User: The target is adenine DNA glycosylase from Thermococcus, possibly just one domain: METPDENTELIEFFVNSLLSWYYQNGRNFPWRETRDPYRILVAELMLQRTKASQVVPVYLEFIKEFPDVLSLSRASPERIREYFSRLGLEWRAEKVLALAKILAEKYEGRIPCDRKELLSLPGIGQYISAAVLSFACDVPVAVVDSNVVRVLSRYFGVTPKGEGRRDRKILGLASKILPKHSHREYNFAIIDFAALICTPKKPKCKRCPLREKCSNKLL

The starting nanobody is: QVQLVESGGGLVQPGGSLRLSCAASGFTSSLKVIAWFRQAPGKEREGVSWLLIEINATTYVDSVKDRFTISRHNANNTVYLQMNMLKPEDTAIYYCAASTAFFPRNNIEGFLYWGQGTQVTVSS

Structure prediction before any mutation:
Amino acid sequence: METPDENTELIEFFVNSLLSWYYQNGRNFPWRETRDPYRILVAELMLQRTKASQVVPVYLEFIKEFPDVLSLSRASPERIREYFSRLGLEWRAEKVLALAKILAEKYEGRIPCDRKELLSLPGIGQYISAAVLSFACDVPVAVVDSNVVRVLSRYFGVTPKGEGRRDRKILGLASKILPKHSHREYNFAIIDFAALICTPKKPKCKRCPLREKCSNKLL
Amino acid sequence: QVQLVESGGGLVQPGGSLRLSCAASGFTSSLKVIAWFRQAPGKEREGVSWLLIEINATTYVDSVKDRFTISRHNANNTVYLQMNMLKPEDTAIYYCAASTAFFPRNNIEGFLYWGQGTQVTVSS
Repeated sequence: METPDENTELIEFFVNSLLSWYYQNGRNFPWRETRDPYRILVAELMLQRTKASQVVPVYLEFIKEFPDVLSLSRASPERIREYFSRLGLEWRAEKVLALAKILAEKYEGRIPCDRKELLSLPGIGQYISAAVLSFACDVPVAVVDSNVVRVLSRYFGVTPKGEGRRDRKILGLASKILPKHSHREYNFAIIDFAALICTPKKPKCKRCPLREKCSNKLL
Repeated sequence: QVQLVESGGGLVQPGGSLRLSCAASGFTSSLKVIAWFRQAPGKEREGVSWLLIEINATTYVDSVKDRFTISRHNANNTVYLQMNMLKPEDTAIYYCAASTAFFPRNNIEGFLYWGQGTQVTVSS
């Protein structure tokens, strides 16, 4: 016999509060205005360790010059390096070109909407594969980075073991709480919430929509 | 492909109540947000209340919080705006609007479907 699931109530409050907060306070970026897997993949490759505001102009110029996989697969490595050096990511240029060539040759210029195929591609790890699946492919996958781990750990009172974004308990929780129909917007919501409210230092708990049920609220 | 029809407007004294209705028809399964906007004479159209359909969550502009309630009755595809403690500054044409996209609420251009509006007048 199952007891009433208090975790269901905590999960519903978490998801609904984040979606409502995001609707009121969320950030807009050009890569959030498309479902094109190529444009989303380009954005995610650029966002690694770079502020989103710095990525915006580089991303827009890049997709204008290289609007699809085929055009990128024909680009010179030097040209790709020029774009990525503006973000401090010039070492990625060879992998980006290799990625584009594999997509052109093996996938006919399409980005696969399959987790195993995405993970087999150079430069695509757990985070980028989840982002493509959720943001472009309408596949309900949780996007998890260290910021998301922080939010989940604080709210649910869970201590990750080792590197949290690889911790099976955290990943299981992230998958369990993911809404099936608004997973894309939920992933945007938790990313923005971690950046704007539940920050690493001095989280803004007085303005936090989750405060009522948060396990780790500041006094 | 979505049609929205408002009703329930009228003349009311300050402190009174009105209930607006928005009947939705057509291809409504794609809708993600239904909202009420209002436009007072000489002013720009402003959002009043929003209903996030999938999670049945609501949000309000501060000036109507605790006085207005947006709700949905699934049986007849109708969204309501219960307006209590009405003030003269609530006088406006009220519009029902709907979106198939889930953008932050300040993005009014995301609302593709609009009703024709219903007049609410609050006067002594």

Where do they meet?

Model: On the target's helical stretch from Asn16 to Gln24, the following loop, and a patch around Ser182 and Glu185. Numbering runs sequentially along each chain, and substitutions are always in the binder. Every structure and outcome here is computed, not measured.

User: What does the first round, Ile55Leu with Pro104Asn, do?

Model: Ile55 in CDR2 packs against target Asn16 and Leu19, and Pro104 in CDR3 against target Tyr22, Gly26 and Asn28. The pair is predicted to impair binding. No reliable pose emerges; altered shape or a looser loop could be responsible.

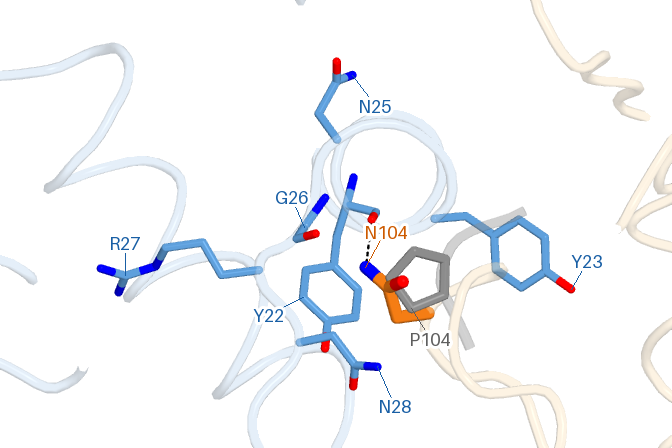
Pro104Asn near target Tyr22, Gly26 and Asn28, with the old side chain gray, the new one orange and target residues blue. Dashes in these pictures mark polar contacts in a single prediction; the text counts only contacts that most of the models share.

User: And Asn107Tyr?

Model: Asn107 in CDR3 has no consistent target contact. Predicted affinity is much higher, making this the parent, the design that further substitutions build on. Tyrosine packs against target Glu33, probably because its large ring spans a gap asparagine cannot.

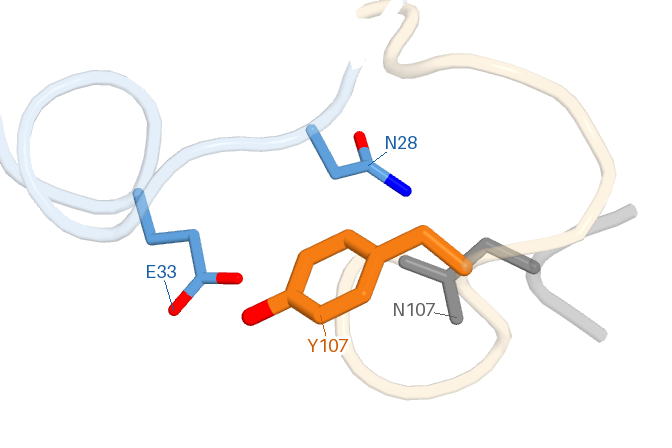
Asn107Tyr beside target Asn28 and Glu33.

User: What about Arg105Phe with Tyr107Asp?

Model: Arg105 in CDR3 packs on target Tyr23, and their backbones hydrogen-bond; Tyr107 rests on target Glu33. The variant ranks far lower, without a dependable pose. Aspartate may repel Glu33, though either substitution could be responsible.

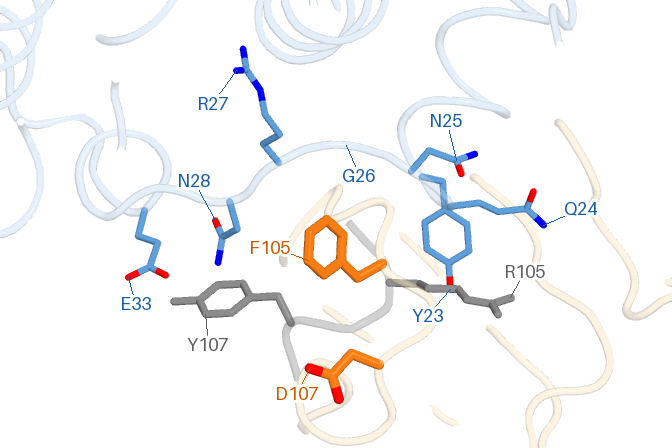
Arg105Phe and Tyr107Asp near target Tyr23, Asn28 and Glu33.

User: Tyr107His alone?

Model: This replaces the ring lying against target Glu33, and is predicted to be damaging. Histidine packs on target Asn28 and Glu33 and hydrogen-bonds to the latter, but binder Phe102 loses target Tyr22. Tyrosine's larger surface may matter more than that bond.

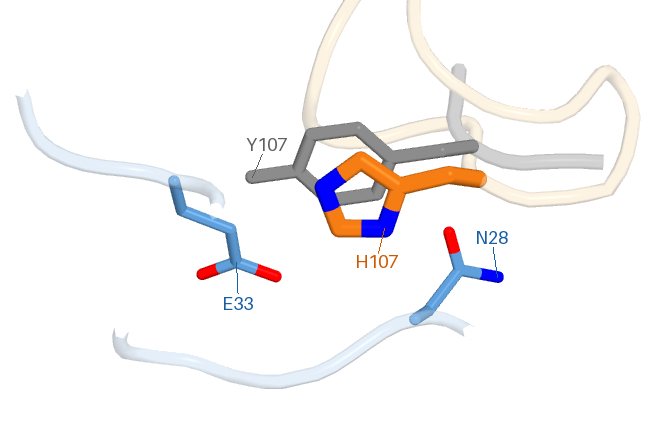
Tyr107His beside target Asn28 and Glu33.

User: Val33Ile with Tyr107Asn?

Model: Binder Val33 in CDR1 touches target Tyr23, while Tyr107 meets target Glu33. Predicted affinity is much lower, and the pose is uncertain. Restoring asparagine undoes the earlier gain, so isoleucine's own effect is unclear.

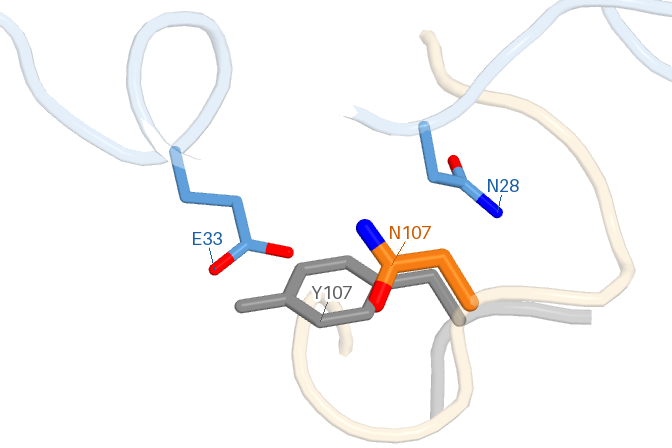
Tyr107Asn beside target Asn28 and Glu33.

User: How does Ile55Val fare?

Model: Ile55 lies against target Asn16 and Leu19. Shortening it is predicted to impair binding severely. No convincing pose remains, suggesting that isoleucine's extra carbon is needed to reach the helix.

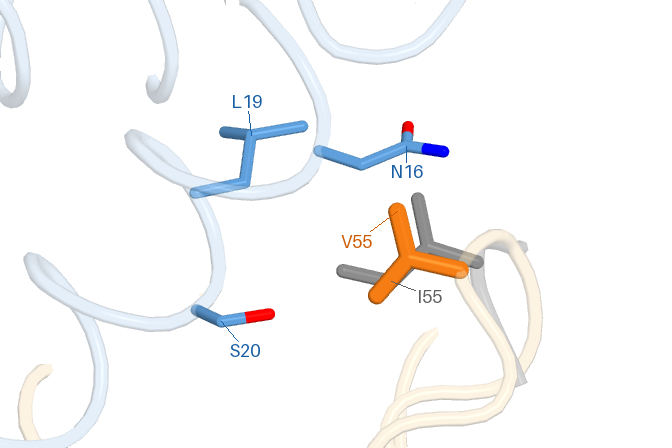
Ile55Val near target Asn16, Leu19 and Ser20.

User: Phe102Lys with Phe111Met?

Model: In CDR3, Phe102 packs against target Leu19, Tyr22, Tyr23 and Glu185, while Phe111 only grazes Tyr23. This pair ranks far lower and has no settled pose. Burying a charge among largely hydrophobic neighbours may be costly, but methionine's share is unknown.

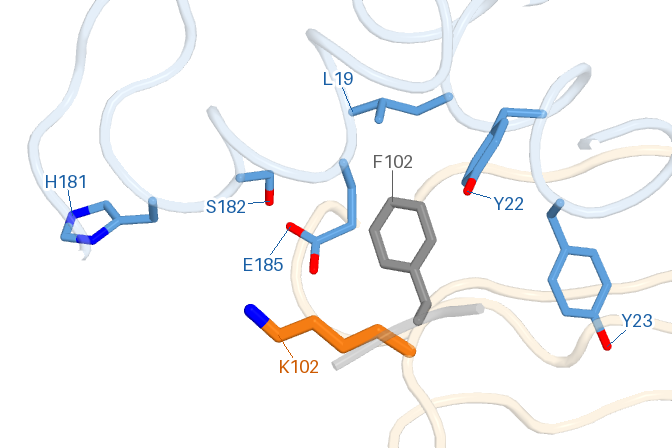
Phe102Lys among target Leu19, Tyr22, Tyr23 and Glu185.

User: Glu54Thr with Arg105Tyr?

Model: Glu54 in CDR2 touches target His181 and hydrogen-bonds to target Ser182; Arg105 holds target Tyr23 by backbone and packing. Together the substitutions are predicted to be very damaging, leaving no reliable pose. Threonine may miss Ser182, or a ring may fit poorly at 105.

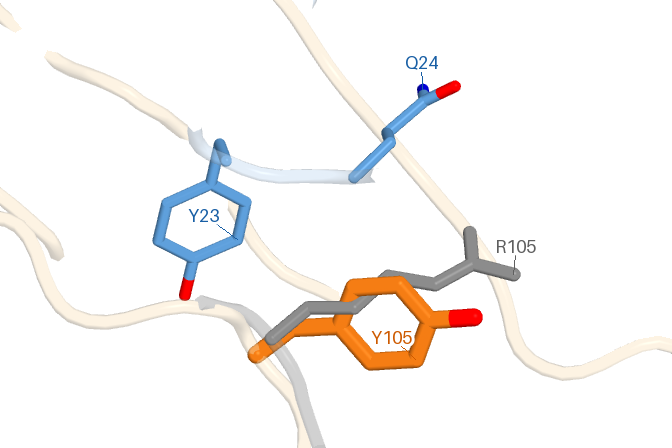
Arg105Tyr beside target Tyr23 and Gln24.

User: What happens with Ala101Thr?

Model: Ala101 in CDR3 just brushes target Arg35 and Glu185. Predicted affinity is lower. Threonine adds no firmer contact, while binder Thr59 loses target Tyr23 and Phe102 loses target Tyr22, so the branched side chain may shift the fit.

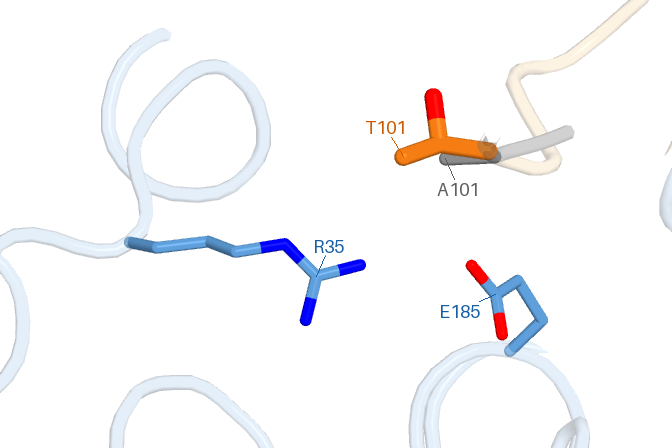
Ala101Thr near target Arg35 and Glu185.

User: Phe103Leu with Pro104Glu?

Model: Phe103 in CDR3 skims target Tyr23, Asn28, Arg32 and Glu33, and Pro104 sits against target Tyr22, Gly26 and Asn28. The result ranks far lower, with no trustworthy pose. Both rings may help shape the loop, but their effects cannot be separated.

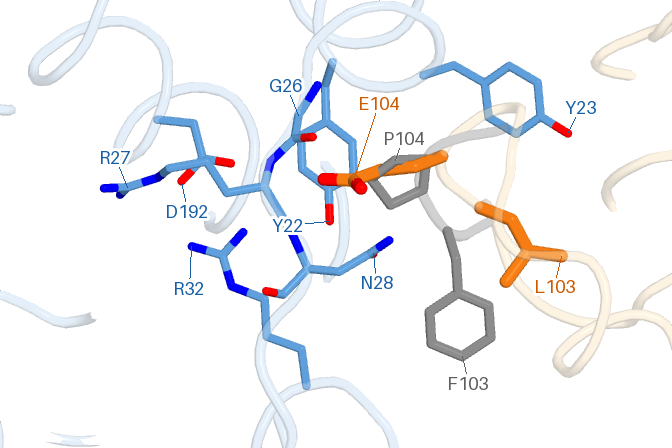
Phe103Leu and Pro104Glu, overlaid on the parent's pose, near target Tyr22, Asn28 and Arg32.

User: Leu52Asp with Pro104Leu?

Model: Leu52 in CDR2 packs on target Tyr23, and Pro104 on target Tyr22 and the following loop. These are predicted to impair binding greatly, and the pose is unresolved. A carboxylate against an aromatic ring, or the loss of proline's rigidity, could explain it.

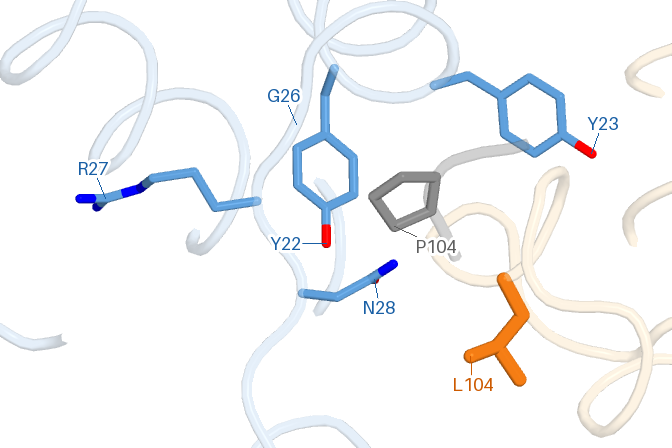
Pro104Leu, overlaid on the parent's pose, near target Tyr22, Gly26 and Asn28.

User: And Leu52Ser by itself?

Model: This changes only the leucine against target Tyr23. Predicted affinity is far lower, without a credible pose. That ring probably needs hydrophobic cover from position 52, which neither serine nor aspartate offers.

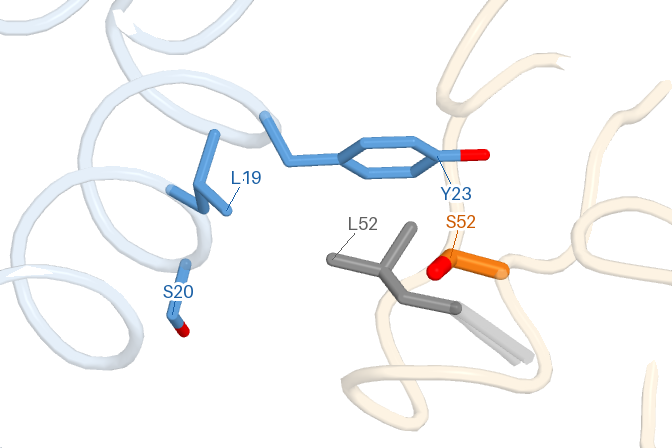
Leu52Ser near target Leu19, Ser20 and Tyr23.

User: Lys32Ser with Ala101Lys?

Model: Binder Lys32 in CDR1 forms a salt bridge with target Glu185 and hydrogen-bonds to the backbone of target His181; Ala101 lightly touches target Arg35 and Glu185. The combination ranks lower. Ser32 keeps no steady contact, and Lys101 presses against the similarly charged Arg35; both plausibly hurt.

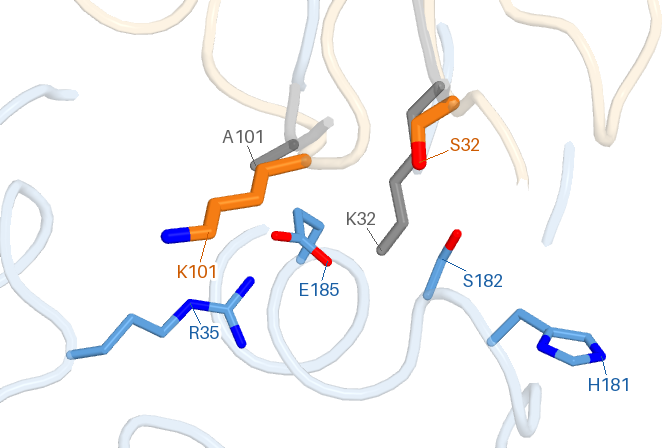
Lys32Ser and Ala101Lys near target Arg35, His181 and Glu185.

User: What does Trp50Ser do?

Model: Trp50 in CDR2 packs on target Tyr23. The substitution is predicted to be advantageous and joins the parent. Serine still touches Tyr23 and adds a hydrogen bond to it, although binder Thr59 loses its bond to target Gln24 and Phe102 loses target Tyr22. A small hydroxyl group may complement Tyr23 better than a bulky ring here.

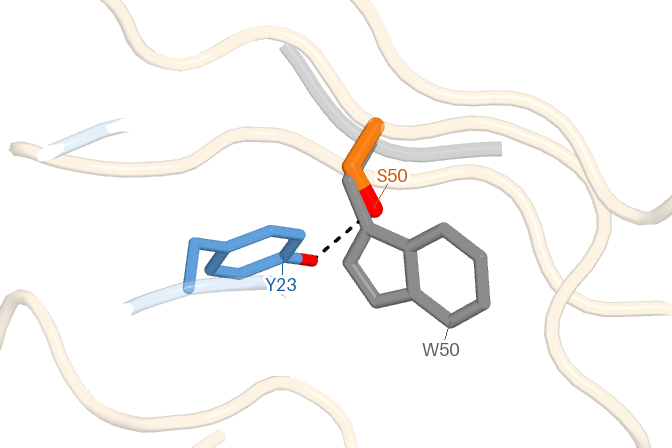
Trp50Ser beside target Tyr23.

User: Phe111Tyr?

Model: Phe111 makes only glancing contact with target Tyr23. Adding the hydroxyl is predicted to be highly damaging. It does hydrogen-bond to Tyr23, so the contacts leave this result unexplained.

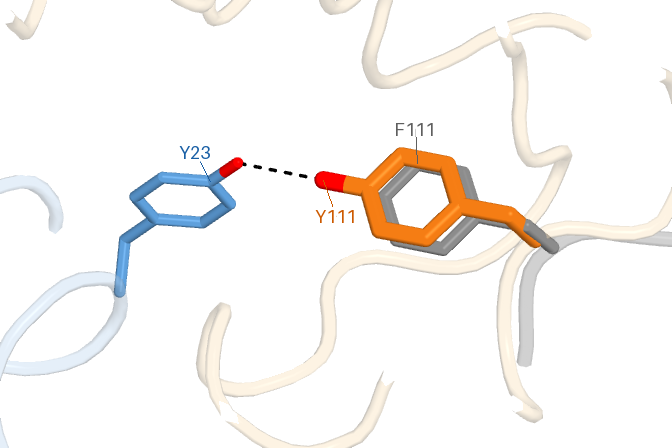
Phe111Tyr beside target Tyr23.

User: Glu54Asp with Phe102Leu?

Model: Glu54 hydrogen-bonds to target Ser182, and Phe102 now packs on target Leu19 and Glu185. The pair is predicted to improve binding and is kept. Asp54 retains its bond, while Leu102 keeps both contacts, adds target Tyr23 and forms a backbone hydrogen bond with Glu185. Leucine may nestle more closely, but neither substitution can be credited alone.

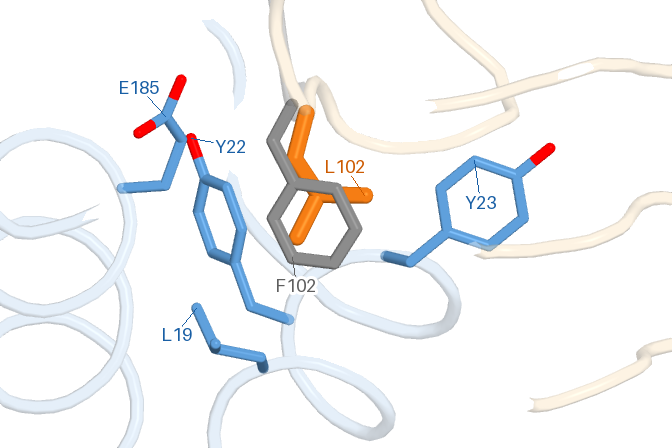
Phe102Leu among target Leu19, Tyr22, Tyr23 and Glu185.

User: Which design is best overall?

Model: The one combining Trp50Ser, Glu54Asp, Phe102Leu and Asn107Tyr, which ranks far higher than the start and has a confidently predicted interface: QVQLVESGGGLVQPGGSLRLSCAASGFTSSLKVIAWFRQAPGKEREGVSSLLIDINATTYVDSVKDRFTISRHNANNTVYLQMNMLKPEDTAIYYCAASTALFPRNYIEGFLYWGQGTQVTVSS

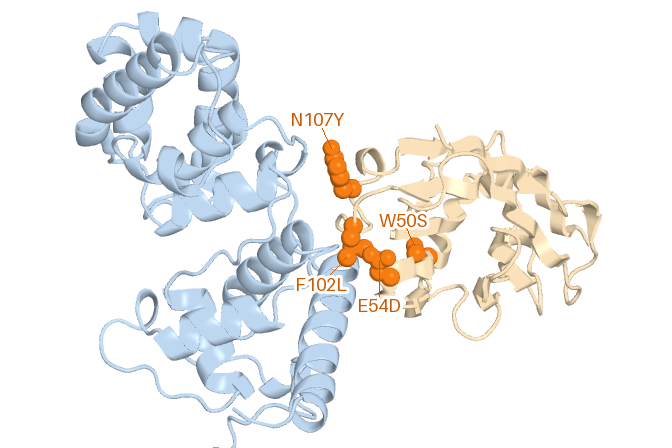
The final complex, with the target pale blue, the binder pale orange and the changed side chains as orange spheres.

User: So what does this target want from a binder?

Model: The predictions favor surrounding target Tyr23 with hydrophobic side chains, namely binder Val33, Leu52 and Leu102, plus a small hydrogen-bonding serine at 50 and the backbone of Arg105. They favor isoleucine at 55 against target Asn16 and Leu19, and tyrosine at 107 against target Asn28 and Glu33. Binder Lys32 pairs with target Glu185, an acidic residue at 54 bonds to target Ser182, and Pro104 fits against target Tyr22 and the following loop, although these three positions change only in paired substitutions.

They disfavor shortening 55, small polar residues at 52, smaller side chains at 107, enlarging Ala101 and adding a hydroxyl at 111. Lysine at 102 and aromatic rings at 105 are also suspect, on evidence from pairs alone. An added hydrogen bond does not by itself mean higher predicted affinity.